The target is a type I restriction modification DNA specificity domain-containing protein from Bacteroidales. Its site lies mostly on loops, where aromatic and aliphatic side chains sit among charged ones.

Target sequence, possibly one domain of the protein: MEQYFLKDVVINFSFRNKSQEQYPKYSITNDLGFIPQSERFEERNMIYEDISSYKIINKGDFAYNPARINVGSIAKYEGDNPCMISSLYVCFRPKPNMSSEWLKHVLKSKRMIYNYNLFGEGGVRIYLFFPNFGRIKINVPPLEEQERIAIIISTIDQKISIESLMLNKLNTQKSFLLSRMFI

Starting minibinder, 64 residues long: DDFEKRIKELLSSVGDPEMKKELLEIIKIIIKTFKNNGGFLTPEEIFEILKELFKDMKKEKKDD

Predicted structure:
């Protein structure tokens, strides 16, 4: 396992929607990663908004909010079709020999959140633009080990998701039974 | 010059003194970060980042 600067294992990029194609708009949340934006009030915004500055994101690309990365606003885009995101997001992709699944988990780890706070600048709010993000060091195992670790973590995450759904169903059932007992 | 005018217009549209101060701090951070690490952003790129961060800050305040 060797230590690398992030700038040496990812590629920072900015690919603007200059042709103004109508890609679906996404944002990056702390919890759910890339999510589609609601278009309900976008009628007014579409009329007056120039979408040429939006950044085009393809499957496997990463992006983060430099003002919110320390609360988890960083994710990998998993969609099969391109999307577009606000120009505020910093975009990057892994270099060859970097597992995107492994990197996805590392970038959300408690150790990485600590590093975002350490390398970020500002007062009350922390801002982490790519030059300082790139200075963070990570320990990178061989690609085969990265892939094994990613499978293990993804399997655990899937089990956590299943158990969380079961818990939610049980809580709903409990609430329903209680409502019928006391009304 | 055009960049400076656009920045002044953005700042003048900000009624909240605290948000205005924060935007000025962000400008300083961007300039320092890219200058110290040998990178470059065009004035247009800086303006776009600031405009979108201001929108993001307004959304966050509404949610409070």
């Amino acid at each position: 396992m060797e230590q690398y600067f992030l700038k040496d294992v990812v590629i920072n990029f900015s690919f603007r929607n200059k042709s103004q194609e109508q890609y679906p708009k996404y944002s990056i949340t702390n919890d759910l990663g890339f999510i589609p934006q609601s278009e309900r009030f976008e009628e007014r915004n579409m009329i007056y908004e120039d979408i040429s500055s939006y950044k085009i994101i393809n499957k496997g690309d990463f992006a983060y909010n430099p003002a919110r990365i320390n609360v988890g606003s960083i994710a990998k885009y998993e969609g099969d079709n391109p999307c577009m995101i606000s120009s505020l997001y910093v975009c990057f992709r892994p270099k060859p020999n970097m597992s995107s699944e492994w990197l996805k988990h590392v970038l959300k780890s408690k150790r990485m959140i600590y590093n975002y706070n350490l390398f970020g600048e500002g007062g009350v709010r922390i801002y982490l633009f790519f030059p300082n993000f790139g200075r963070i060091k990570i320990n990178v195992p061989p690609l085969e080990e990265q892939e094994r670790i990613a499978i293990i973590i993804s399997t655990i995450d899937q089990k956590i998701s299943i158990e969380s759904l079961m818990l939610n169903k049980l809580n709903t059932q409990k609430s329903f039974l209680l409502s019928r007992m006391f009304i | 010059d055009d960049f400076e005018k656009r920045i002044k217009e953005l700042l003048s549209s900000v009624g909240d003194p605290e948000m205005k101060k924060e935007l000025l701090e962000i400008i300083k951070i961007i300039i320092k970060t890219f200058k110290n690490n040998g990178g470059f952003l065009t004035p247009e790129e800086i303006f776009e980042i600031l405009k979108e961060l201001f929108k993001d800050m307004k959304k966050e305040k509404k949610d409070d």

The binder's second helix lies against target Glu121, Tyr127, Phe129 and Pro131, while its third offers acidic side chains to target Arg16, Arg68 and Arg125. All structures here are predictions, and every outcome is computed from the modelled interface rather than measured.

## Step 1: Positions 22 and 34

What happens if the binder takes Glu22→Leu and Phe34→Arg? Predicted binding is far weaker, and the binder cannot be placed reliably. Leucine cannot make Glu22's hydrogen bond to target Tyr127, and arginine brings a charge where Phe34 rests on target Phe129 and Pro131. Either mutation could be responsible.

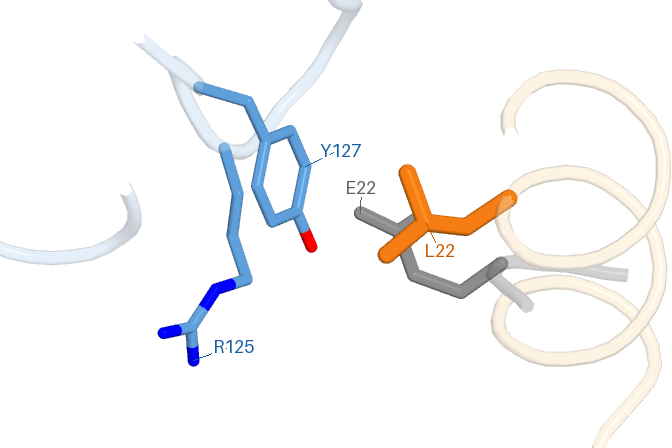
Glu22→Leu is laid onto the earlier pose near target Arg125 and Tyr127, with the old side chain gray, the new one orange and target residues blue. Dashes in these pictures mark polar contacts in a single prediction; the text goes by what most predictions agree on, which may be fewer bonds.

## Step 2: Positions 32 and 45

How about Lys32→Arg with Glu45→Ile? The pair is predicted to be strongly deleterious. Lys32 forms a salt bridge with target Glu121, which arginine could in principle keep, while Glu45 only grazes target Arg16. Removing an acid near that arginine may matter, but there is no trustworthy pose in which to check.

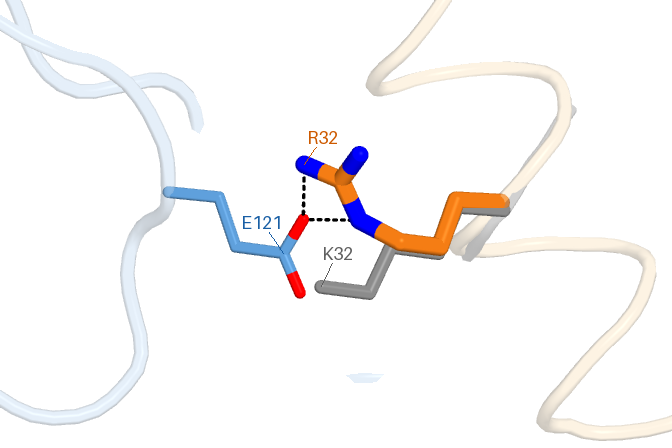
Lys32→Arg is shown beside target Glu121.

## Step 3: Position 25

Does shortening an acid, Glu25→Asp, make a difference? Predicted binding is essentially unchanged, so the starting sequence remains the working design. Glu25 brushes target Gly122, and aspartate has no lasting contact, which suggests that this touch contributes little.

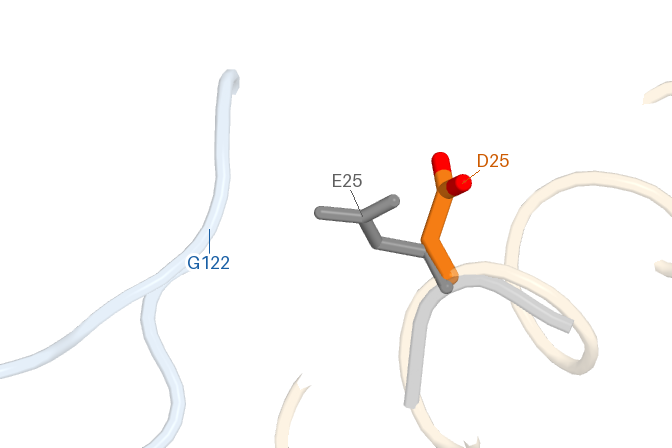
Glu25→Asp is shown near target Gly122.

## Step 4: Positions 52 and 53

What do Glu52→Met and Leu53→Pro do in the third helix? They are predicted to weaken binding greatly, leaving the pose uncertain. Methionine gives up the carboxylate that hydrogen-bonds to target Ser86. Leu53 hardly reaches target Ala67 and Phe129, but proline lacks the backbone hydrogen a helix needs, so damage to the fold is plausible.

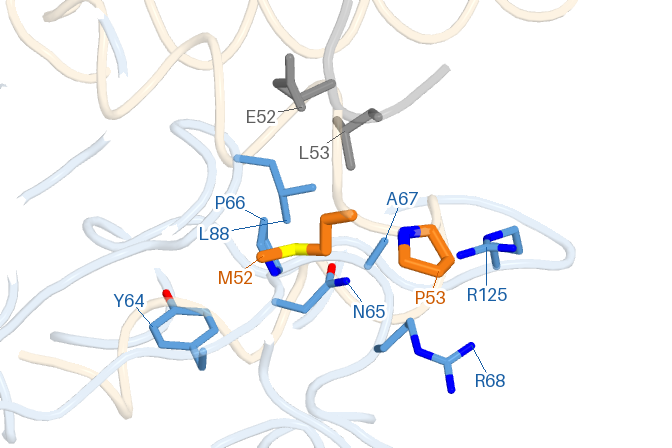
Glu52→Met and Leu53→Pro are laid onto the earlier pose near target Asn65, Ala67, Arg68 and Leu88.

## Step 5: Positions 30 and 52

And if Ile30→Thr accompanies Glu52→Leu? The combination is predicted to be about neutral and is not kept. Thr30 still lies against target Phe129, while Leu52 trades the hydrogen bond to target Ser86 for packing against Ser87 as well as Leu88. Elsewhere, hydrogen bonds appear to target Gly123 and Arg135, and binder Glu22 lets go of target Tyr127. Gains and losses may simply cancel.

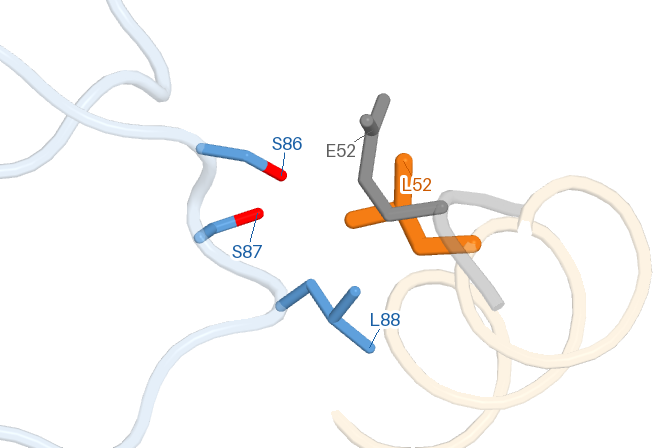
Glu52→Leu is shown with target Ser86, Ser87 and Leu88.

## Step 6: Positions 16 and 26

What would you expect from Asp16→Asn and Ile26→Gly? Predicted binding is sharply reduced, with no dependable pose. Asp16 sits in a binder loop without a regular target partner, whereas Ile26 leans on target Tyr127. Glycine removes that side chain and can loosen a helix, but this step cannot tell us which mutation is to blame.

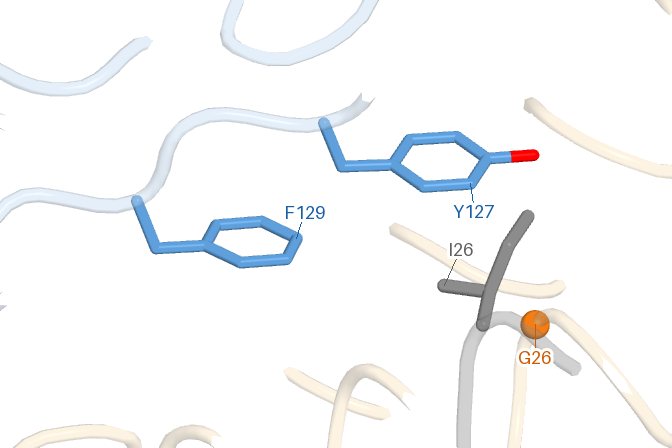
Ile26→Gly is shown near target Tyr127 and Phe129.

## Step 7: Positions 30 and 53

How does the binder respond to Ile30→Leu and Leu53→Gly? Its predicted binding is much weaker and its placement unresolved. Leucine reshapes a side chain that meets target Phe129. Leu53 has only marginal target contact, so, as with proline, glycine may act by destabilizing the binder's own helix or core, though neither replacement is tested alone.

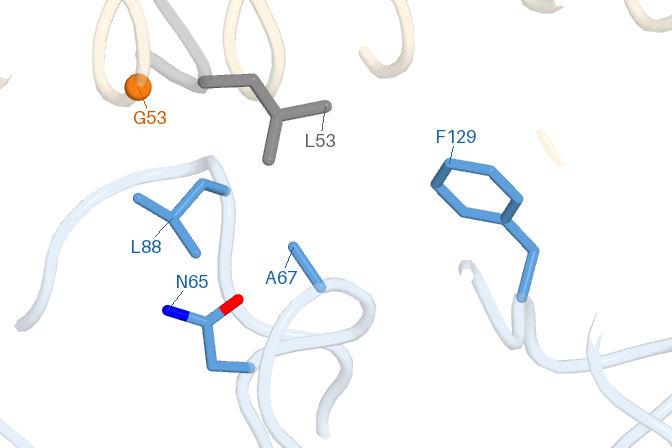
Leu53→Gly is laid onto the earlier pose near target Asn65, Ala67, Leu88 and Phe129.

## Step 8: Positions 29 and 34

What comes of Ile29→Leu with Phe34→Tyr? These mutations are predicted to weaken binding severely, and no convincing complex emerges. Ile29 nestles among target Glu121, Tyr127 and Phe129, and Phe34 covers target Phe129 and Pro131. This surface may fit too closely to accept different branching or an added hydroxyl.

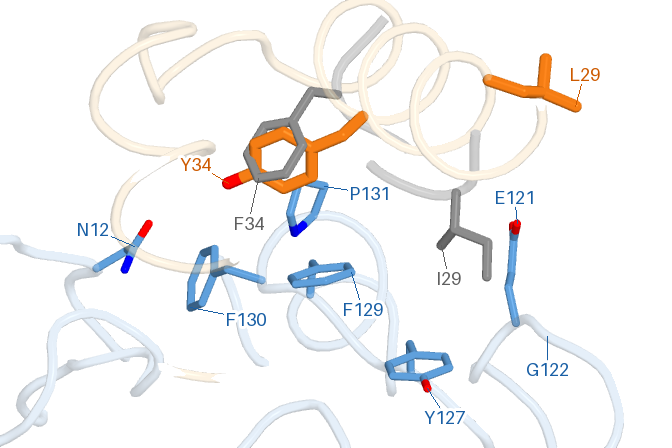
Ile29→Leu and Phe34→Tyr are laid onto the earlier pose beside target Glu121, Tyr127, Phe129 and Pro131.

## Step 9: Positions 38 and 40

What follows from Gly38→Glu and Phe40→Gln? Predicted binding is improved, and both enter the working design. Neither position holds a steady target contact before or after, so contacts do not explain the gain. Glutamate might stabilize the end of the second helix or complement the target's positive charges, and glutamine might suit the binder loop better than a greasy ring.

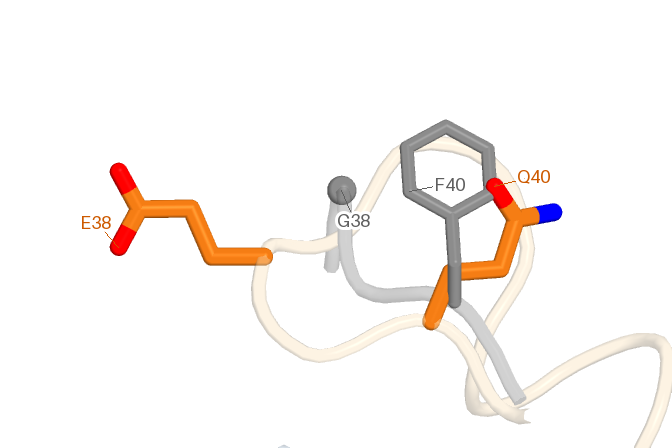
Gly38→Glu and Phe40→Gln are shown with the old binder laid onto the new pose and no target residue close enough to draw.

## Step 10: Positions 29 and 48

Where do Ile29→Thr and Glu48→Phe take us? To far weaker predicted binding, without a credible pose. Threonine offers less nonpolar surface than Ile29 to target Tyr127 and Phe129, and phenylalanine cannot reproduce Glu48's salt bridge with target Arg16. Both losses could contribute.

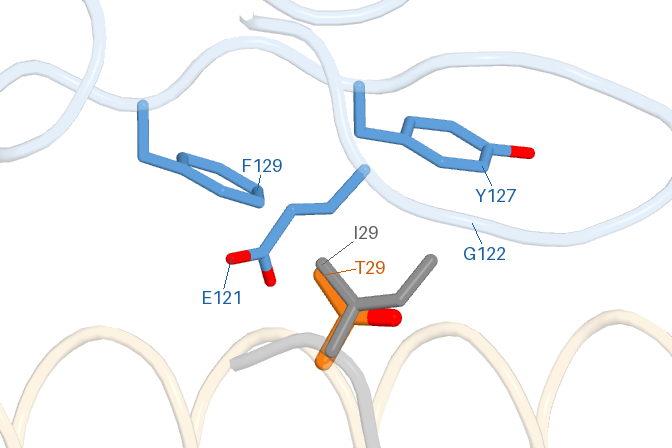
Ile29→Thr is shown among target Glu121, Gly122, Tyr127 and Phe129.

## Step 11: Positions 32 and 56

Do Lys32→Asn and Asp56→Leu help or hurt? Together they are predicted to weaken binding. Asn32 loses lysine's salt bridge and packing with target Glu121. Leu56 settles against target Arg68, which aspartate only skims in the working design, and binder Glu22 swaps packing on target Tyr127 for a salt bridge to Arg125. The new contacts apparently fail to repay the losses.

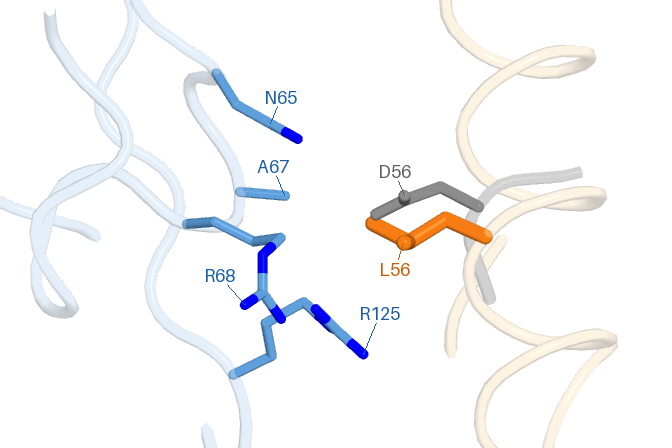
Asp56→Leu is shown with target Asn65, Ala67, Arg68 and Arg125.

## Step 12: Positions 31 and 33

What about Ile31→Leu with Thr33→His? Predicted binding is reduced. His33 keeps threonine's contact with target Pro131 and adds packing and a hydrogen bond to target Glu121, while binder Lys32 stops packing there. The two may compete for that glutamate, or the cost may lie within the binder at position 31, where neither side chain engages the target.

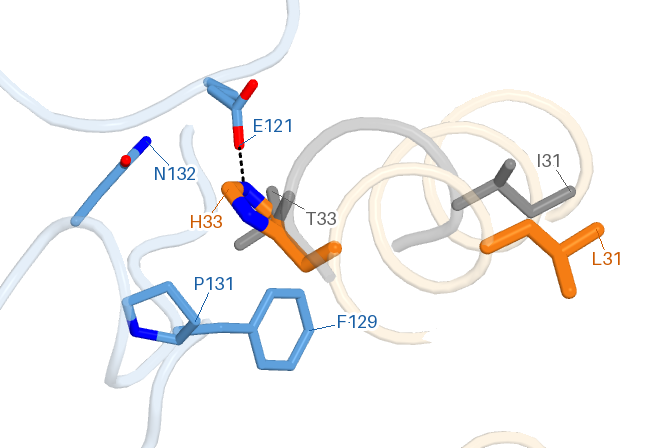
Thr33→His and Ile31→Leu are shown with target Glu121, Phe129, Pro131 and Asn132.

## Step 13: Positions 22 and 48

How do Glu22→Asp and Glu48→Arg fare? They are predicted to be highly deleterious, and the binder finds no reliable position. Aspartate may be too short for Glu22's hydrogen bond to target Tyr127. Arginine at 48 replaces the salt bridge to target Arg16 with a likely repulsion.

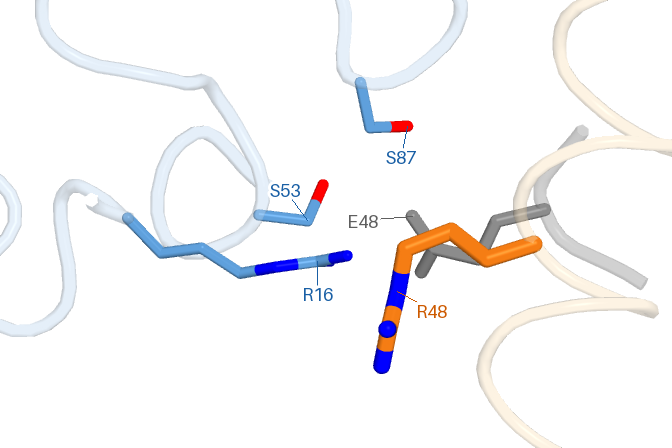
Glu48→Arg is shown near target Arg16, Ser53 and Ser87.

## Step 14: Position 26

What does Ile26→Gly do on its own? It is predicted to strengthen binding and joins the working design. Glycine keeps only a trace of isoleucine's contact with target Tyr127, but its neighbours rearrange. Binder Glu22 exchanges its earlier Tyr127 contacts for a backbone hydrogen bond and gains a salt bridge to target Arg125, while binder Glu25 closes on target Gly122.

Removing bulk may let the helix sit closer to this loop. The loss in step 6 therefore probably involves Asp16→Asn, or the absence of Glu38 and Gln40.

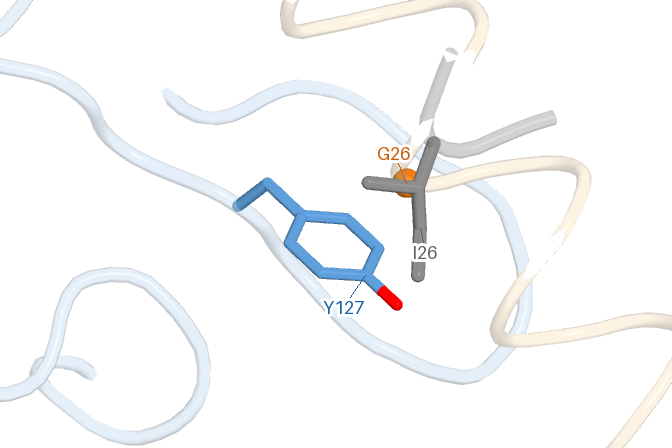
Ile26→Gly is shown beside target Tyr127.

## Step 15: Positions 25 and 29

What is the effect of Glu25→Leu and Ile29→Met? Predicted binding is much weaker. Leu25 reaches target Tyr127 but forfeits glutamate's hydrogen bond to the backbone of target Gly123. Met29 picks up target Gly122 and loses Phe129, and the third helix sheds packing against target Ser53 and Arg125. Added hydrophobic surface seems a poor substitute for the earlier fit.

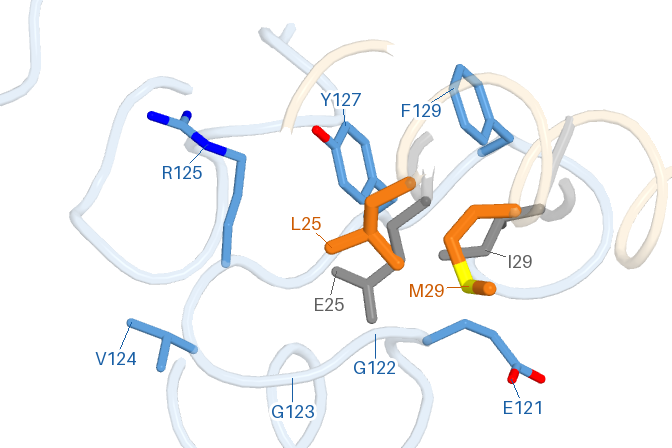
Ile29→Met and Glu25→Leu are shown along target Glu121, Gly122, Gly123, Tyr127 and Phe129.

## Step 16: Positions 33 and 52

What if Thr33→His comes with Glu52→Asp? The pair is predicted to be beneficial, and both are kept. His33 rests on target Phe129 as well as Pro131, whereas Asp52 gives up glutamate's contacts with target Ser86 and Leu88. The pose shifts, bringing binder Ile30 onto target Leu88 and Tyr127, and binder Phe34 onto target Ser87.

In exchange, binder Glu22 loses its backbone hydrogen bond, Glu25 leaves target Gly122, and Ile29 leaves target Phe129. The new seating may explain the gain, but histidine also features in the loss at step 12, and neither mutation can claim sole credit.

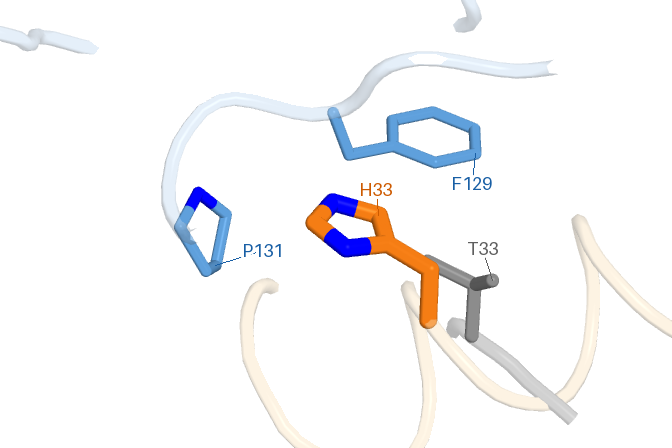
Thr33→His is shown by target Phe129 and Pro131, with the old binder laid onto the new pose.

## What the target wants

The best design carries Ile26→Gly, Thr33→His, Gly38→Glu, Phe40→Gln and Glu52→Asp. Its predicted binding is far stronger than at the start, and its interface is modelled with confidence.

Its sequence: DDFEKRIKELLSSVGDPEMKKELLEGIKIIIKHFKNNEGQLTPEEIFEILKDLFKDMKKEKKDD

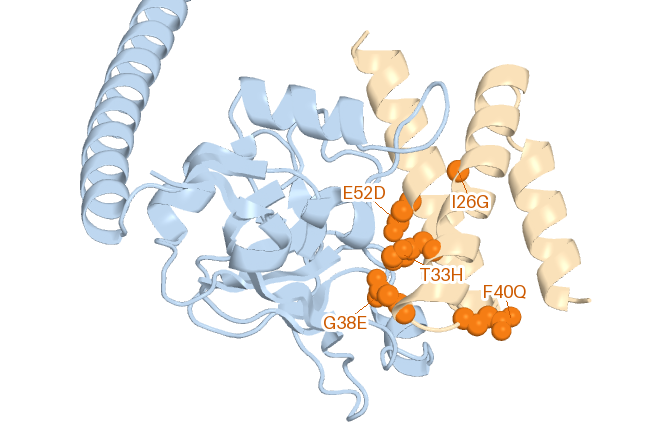
The whole final complex shows the target in pale blue and the binder in pale orange, with side chains that differ from the start as orange spheres.

The predictions favor a largely nonpolar centre, with binder Ile29, Ile30, His33 and Phe34 spread over target Leu88, Tyr127, Phe129 and Pro131. That means branched aliphatic side chains at 29 and 30, rings at 33 and 34, and glycine rather than isoleucine at 26 in this setting. Every replacement of Ile29 or Phe34 accompanies a large predicted loss, though always alongside another mutation.

Around that centre, the predictions favor acids facing the target's bases. In the final model, binder Glu38 forms salt bridges with target Arg16 and Lys55, Glu45 with target Arg16, and Glu60 with target Arg68 and Arg125. Binder Ile49, Asp56 and Met57 add packing against target Leu88, Arg68 and Arg125, respectively.

Paired mutations also argue against proline or glycine in place of binder Leu53, and against removing the acids at 45 and 48, although Glu48 ends up near the like charge of target Glu49. Finally, avoid dismissing a mutation after one pairing, since both Gly26 and His33 first appear in designs with weaker predicted binding.